Target, bacterial large ribosomal subunit protein uL23: MQLEISNIIVSPMLTEKSNLLGEKHNKYVFKVSPKANKLQIKQAIEKRFDVRITKVCTSVYKGKLKNTSVKSGGHVIRTSGHRDLWKKAIITLHKDDKLNLVDGEF

Starting design, an 85-residue minibinder: GYSDEEYEEANIQVMIAVQDKYDEFEDENDEVSADILADAVEEVMGEDEEFQELADDVVAELEKKPKYNQDEANDIIQDVFDAAD

Predicted structure:
């Protein structure tokens, strides 16, 4: 399956604290397609935002267990096989490059 | 439990802080010592009482080996967060 850039990058993961760390260390986190590999992620972000990426690190995470636990007899039953599998990409930019995601300007 | 937003924010912060240690302290095998990684986890999470148990769990897992590469550290952190959910 060929992934397009719009399908690779789901959204930037922005919080006030993560933006501060990202600016300090030139690291940014994106929610990406779980089917995308590091090279696809690198190319997609570089093309979309016109930046240079020096490092890509990924972590696959399962979607949260939905609140489908039924308290029967005081036990919480955790289910696996969530269909909300996602991937985080931690990217490191070239030191002269910055992402300004606050204004949405790219 | 944690709200979805608080959980995700903590995970992002820890991963950024941990990966920053690889920029600074990575050895010839692309590994960083568990002590340095644990310090990074505690720097980010140790100030927030609601995450203190989660931070202790991550640190306990990191202490099982002396060094980790980037992918191993990410996997450990994510596995602990997933188990706490």

The site on uL23 combined a helix carrying K17, L21 and H25 with neighbouring strands and loops. It offered nonpolar side chains, including M13, V29 and I90, among the lysines K27, K38, K55, K64 and K88. The starting binder met this surface mainly through helix 1, with support from helix 4, placing its I12 and I16 against the nonpolar residues and several aspartates against the lysines. All structures and outcomes were computed, so each verdict describes the quality of a modelled interface that was never tested experimentally. Every substitution was made in the binder, and each mutant was compared with its parent, the best design at that point.

The first mutant combined I12→Y and I16→Y in helix 1 with Q70→H and D82→Y in helix 4, and the predicted effect was strongly negative. In the parent, I12 lay against target M13 and V29, and I16 against target L21, K27 and V29, whereas Q70 and D82 only grazed the surface. The mutant could not be placed reliably on uL23. Two bulky phenol rings may have fitted poorly where the isoleucines had been, although no substitution was isolated.

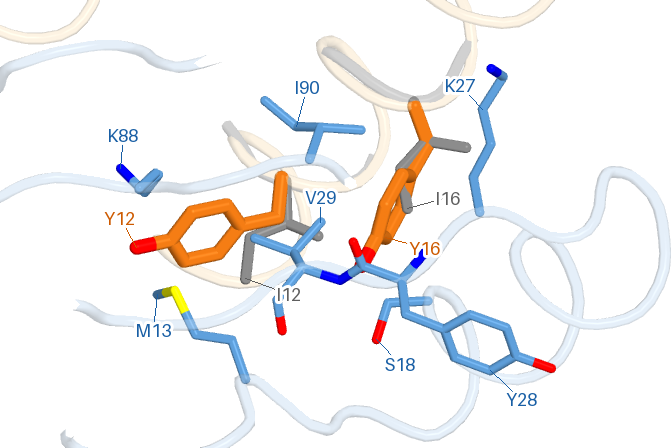
I12→Y and I16→Y overlaid on the parent's pose near target M13, K27 and V29, with old side chains gray, new ones orange and target residues blue. Each close-up shows one of several predicted models, with close polar atoms joined by dashes; the description keeps to bonds found in a majority of the models.

A large negative predicted effect also followed I16→S, Q19→F and D20→Q, all in helix 1. Binder Q19 had rested on target K27 and C57, and D20 had hydrogen-bonded to target H25. No dependable arrangement emerged from which to read new contacts. Serine lacks most of the nonpolar surface of isoleucine, which made position 16 a plausible contributor.

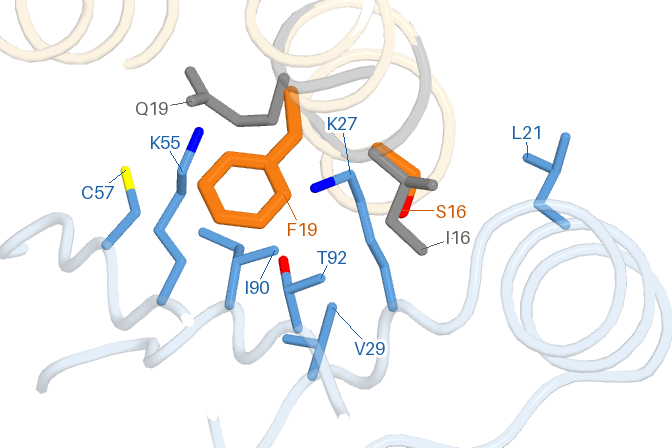
I16→S and Q19→F superimposed on the parent's pose, with target L21, K27, V29 and C57.

For D75→Q alone, in helix 4, the predicted effect was positive. The aspartate had made no steady contact, whereas the glutamine lay against target S59 and V60 and hydrogen-bonded to the V60 backbone. Its extra methylene and its amide, which can donate a hydrogen bond, probably allowed it to engage this strand. This mutant became the parent.

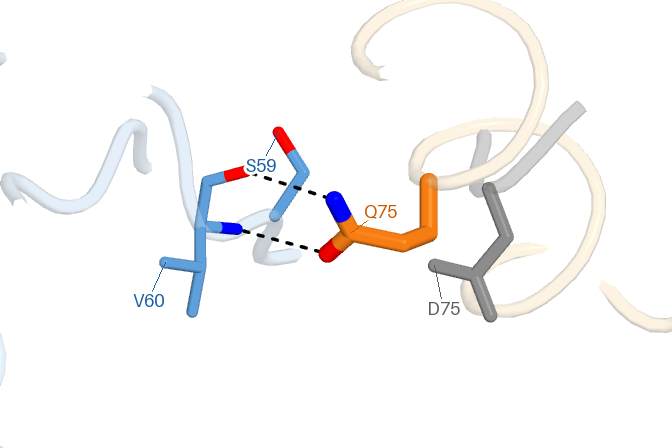
D75→Q beside target S59 and V60.

The single helix 1 substitution I16→W had a strongly negative predicted effect. The isoleucine had nestled among target L21, H25, K27 and V29, and with tryptophan the binder's placement became uncertain. Since both side chains are hydrophobic, size and shape appeared to matter here as well as nonpolar character.

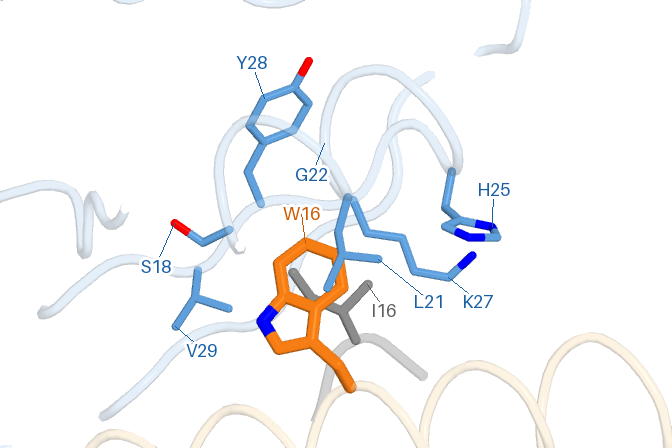
I16→W among target L21, H25, K27 and V29.

When E8→L, E9→A and D23→N in helix 1 were combined with D71→E in helix 4, the predicted effect was sharply negative. Binder E8 had touched target M13, and E9 target T15 and K17. Binder D23 had formed salt bridges with target K27 and K55, while D71 had engaged target K38 and the T58 backbone. The mutant yielded no trustworthy complex. Removing three carboxylates opposite a lysine-rich surface may have been costly, but their contributions could not be separated.

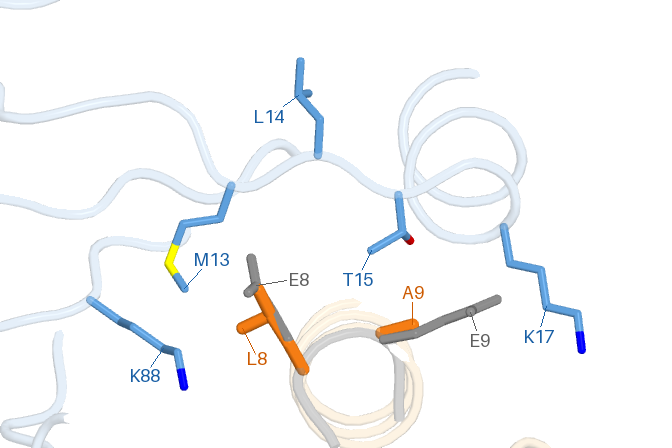
E9→A and E8→L laid over the parent's pose, near target M13, T15 and K17.

On its own, I12→Q in helix 1 produced a large negative predicted effect. The parent's isoleucine had packed against target M13, and the mutant had no well-defined position on uL23. A polar amide was presumably a poor partner for methionine, since burying it costs hydrogen bonds to water.

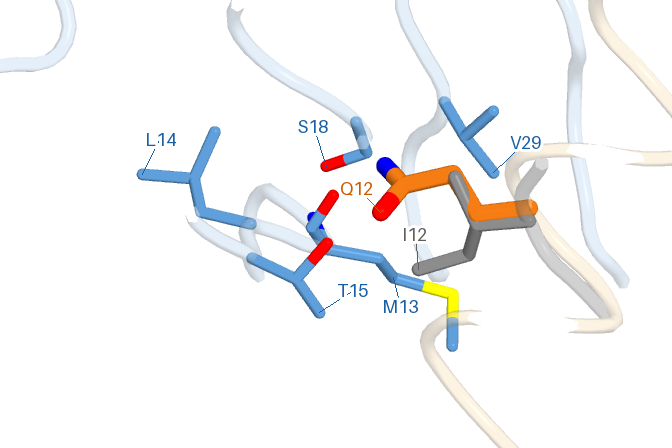
I12→Q overlaid on the parent's pose, with target M13, S18 and V29.

The predicted effect of Q13→M and Y22→W in helix 1, together with Q70→E and Q78→E in helix 4, was essentially neutral. The new methionine kept contact with target K17 and L21 and added S18, while binder residue 22 still only brushed target K55. Binder E70 and E78 formed salt bridges with target K55 and K88, respectively. Losses elsewhere, including the bridge from binder E26 to K55, may have offset these gains. The parent was retained.

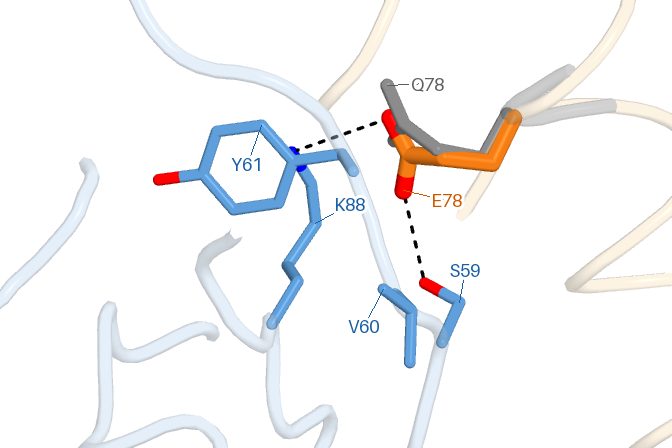
Q78→E with target S59, Y61 and K88.

Q13→M and Q70→E were next combined with Q19→S in helix 1 and N74→L in helix 4, giving a positive predicted effect. The methionine again reached target S18, and binder E70 replaced E26 as a salt-bridge partner of target K55. Binder S19 gave up the glutamine's contacts with target C57 and I90 but hydrogen-bonded to K27. Binder L74 covered those same two residues, C57 and I90, where the asparagine had touched C57 and S59. Leucine plausibly suited this nonpolar patch better than an amide, though the gain belonged to the set as a whole. All four substitutions were carried forward.

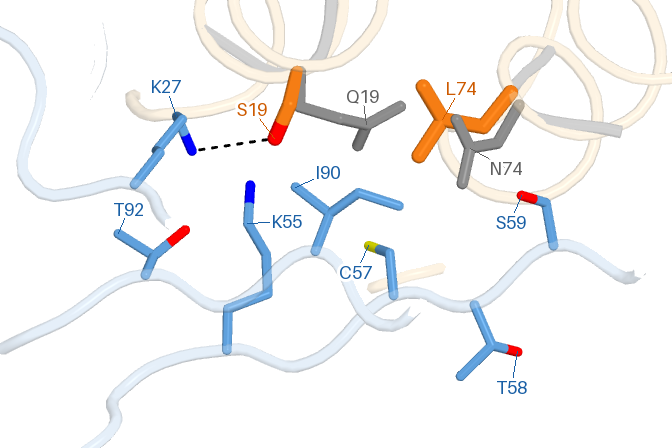
Q19→S and N74→L near target K27, C57 and I90.

A mutant bearing E8→F in helix 1 and D71→S and Q75→R in helix 4 showed a strongly negative predicted effect. The phenylalanine kept contact with target M13 and also reached Y61. However, binder S71 lost the salt bridge to target K38 and the hydrogen bond to the T58 backbone, and R75 lost the bond to the target V60 backbone. The added aromatic contact apparently could not compensate for these polar links.

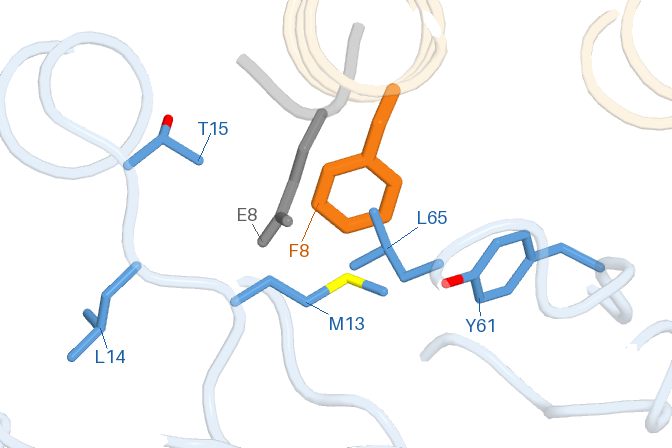
E8→F with target M13 and Y61.

Together, M13→T and D20→E in helix 1 and D85→Q at the C terminus had a positive predicted effect. The threonine relinquished target K17 and L21 but stayed against S18 and hydrogen-bonded to its backbone, while binder E9 gained a bond to the target E16 backbone. Binder E20 touched target H25 without the former hydrogen bond, and Q85 lost a salt bridge to target R83. Closer engagement of the target's main chain may have outweighed those losses. The triple mutant became the parent.

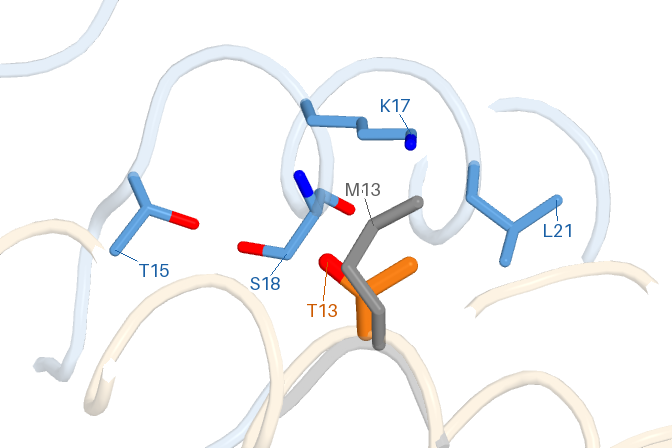
Binder M13→T beside target K17, S18 and L21.

With N11→H and I16→Y in helix 1 and the terminal reversion Q85→D, the predicted effect was strongly negative. The histidine preserved a hydrogen bond to target K88, and the aspartate recovered target R83. The tyrosine kept the isoleucine's partners, added target Y28 and I90, and bonded to the K27 backbone. Yet binder E9 lost its bonds to the backbone of target E16 and K17, and I12 left target S18. The larger ring may have gained its contacts by shifting helix 1.

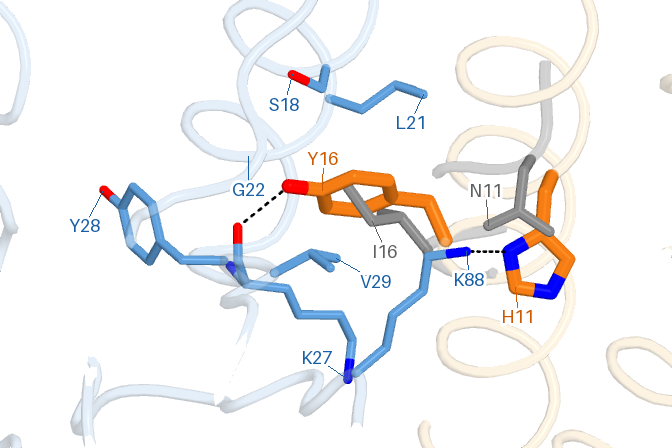
I16→Y and N11→H among target L21, K27, Y28, V29 and K88.

E20→W, alone in helix 1, had a negative predicted effect. Whereas the glutamate had simply rested on target H25, the tryptophan also hydrogen-bonded to it and reached K27. Elsewhere, binder T13 lost its hold on target S18, and binder E28, in a loop, lost its salt bridge to target K38. Accommodating the indole seemed to cost more across the interface than it gained locally.

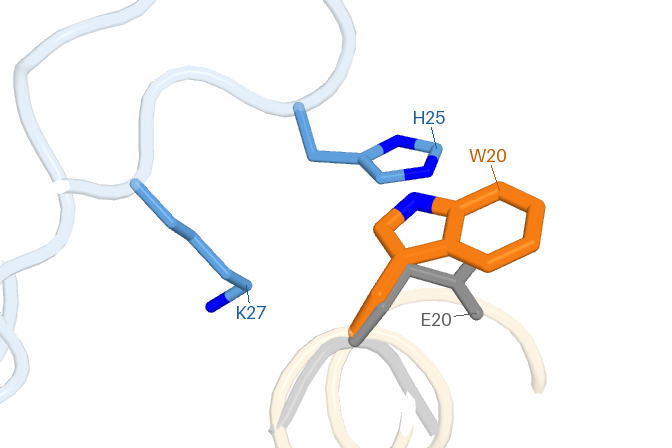
E20→W next to target H25 and K27.

The predicted effect was heavily negative for S19→T and E20→D in helix 1 with Q75→D in helix 4. The threonine exchanged the serine's bond to target K27 for contacts with K55 and C57, and binder D20 regained a hydrogen bond to target H25. Binder D75 only skimmed the target strand, without the bond to V60, and binder E9 and T13 each lost a bond to the target's main chain. Given the earlier result for D75→Q alone, its reversal probably contributed.

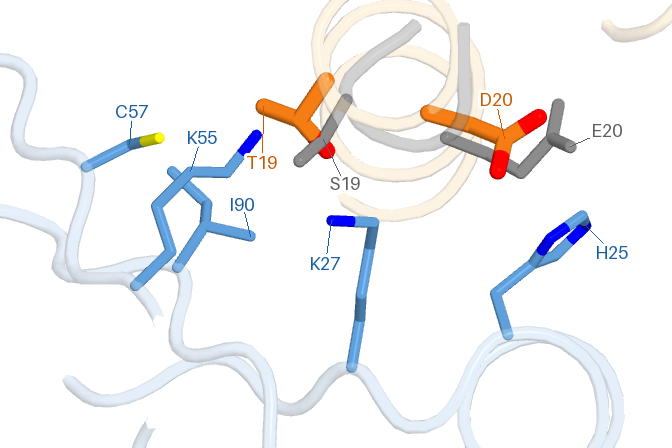
S19→T and E20→D with target H25, K27, K55 and C57.

Combining T13→D and E20→Q in helix 1 with D71→T and Q78→Y in helix 4 gave a large negative predicted effect. Binder D13 traded the bond to the target S18 backbone for a salt bridge with K17, and Q20 hydrogen-bonded to target H25. Binder T71 lost the links to target K38 and T58, while Y78 lay on target S59 and Y61 without bonding to K88. Binder E9 also lost its main-chain partners. The new side-chain pairings appeared to be poor replacements for these interactions.

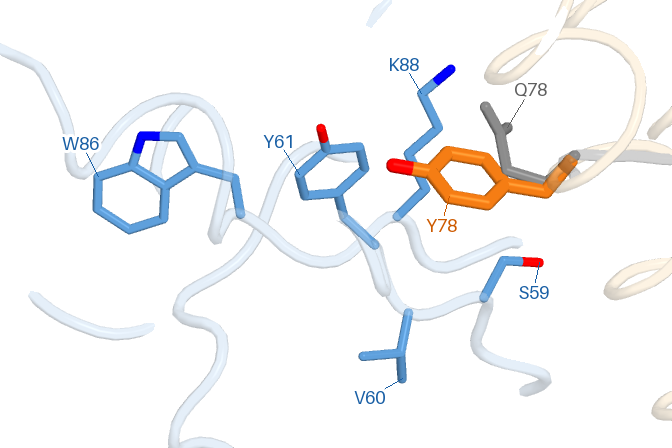
Q78→Y near target S59, Y61 and K88.

The conservative helix 1 substitution E9→D had a negligible predicted effect. The aspartate retained the glutamate's bonds to the backbone of target E16 and K17 and added bonds to T15 and the S18 backbone. Either carboxylate seemed able to serve the start of this target helix, where backbone NH groups are typically exposed. The contacts did not explain why the extra bonds brought no benefit, and the parent kept E9.

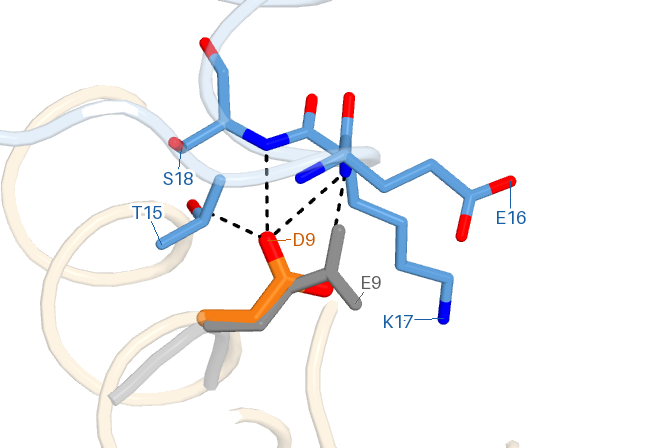
E9→D beside target T15, E16, K17 and S18.

For E20→S and D23→S in helix 1, E28→Y in a loop and E70→M in helix 4, the predicted effect was strongly negative. Binder S20 still touched target H25, and M70 still lay on target K55 and C57. However, the salt bridges from binder D23 to target K27 and K55, from E28 to K38, and from E70 to K55 all disappeared. This suggested that packing alone could not replace charge pairing with the lysines.

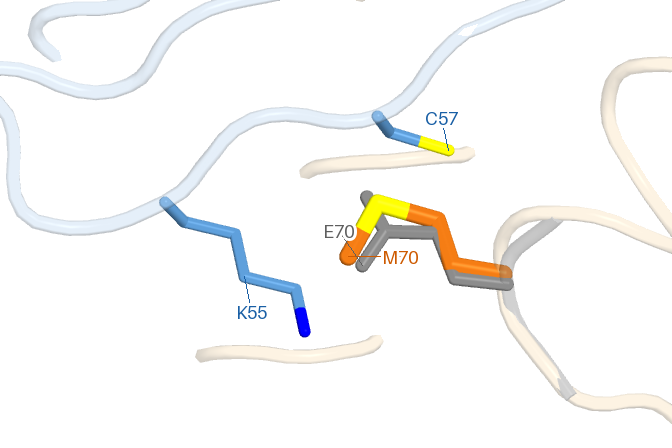
E70→M with target K55 and C57.

The best design overall, far better than the start in predicted interface quality, carried Q13→T, Q19→S, D20→E, Q70→E, N74→L, D75→Q and D85→Q: GYSDEEYEEANITVMIAVSEKYDEFEDENDEVSADILADAVEEVMGEDEEFQELADDVVAELEKKPKYNEDEALQIIQDVFDAAQ

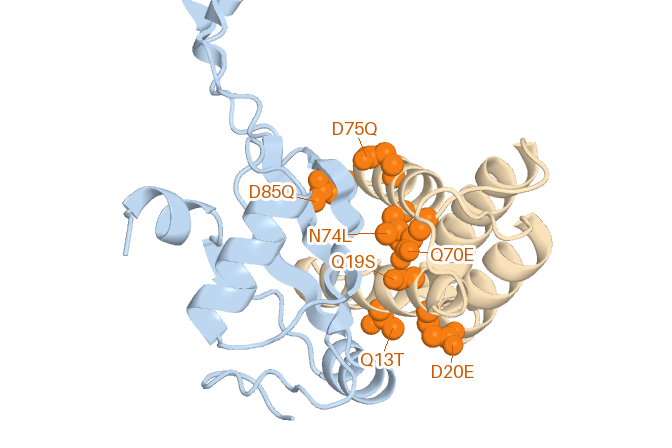
The final complex, with uL23 pale blue, the binder pale orange and side chains that differ from the start as orange spheres.

Against uL23, the predictions favored compact nonpolar side chains at binder positions 12 and 16, where isoleucines covered target M13, L21 and V29. They also favored polar groups able to reach the target's main chain: glutamine at 75 for V60, the only gain isolated by a single substitution, and either acidic residue at 9 for E16 and K17. The best design paired acids at 23, 28, 70 and 71 with target K27, K38 and K55, and amides at 11 and 78 with target K88. Small hydroxyl residues at 13 and 19, glutamate at 20 and leucine at 74 were favored only as parts of combinations.

The predictions disfavored glutamine at 12, tryptophan at 16 or 20, and combinations that put serine or tyrosine at 16, replaced Q75 or stripped the acids facing the lysines. Additional contacts from larger side chains tended not to help when established hydrogen bonds and salt bridges were lost at the same time.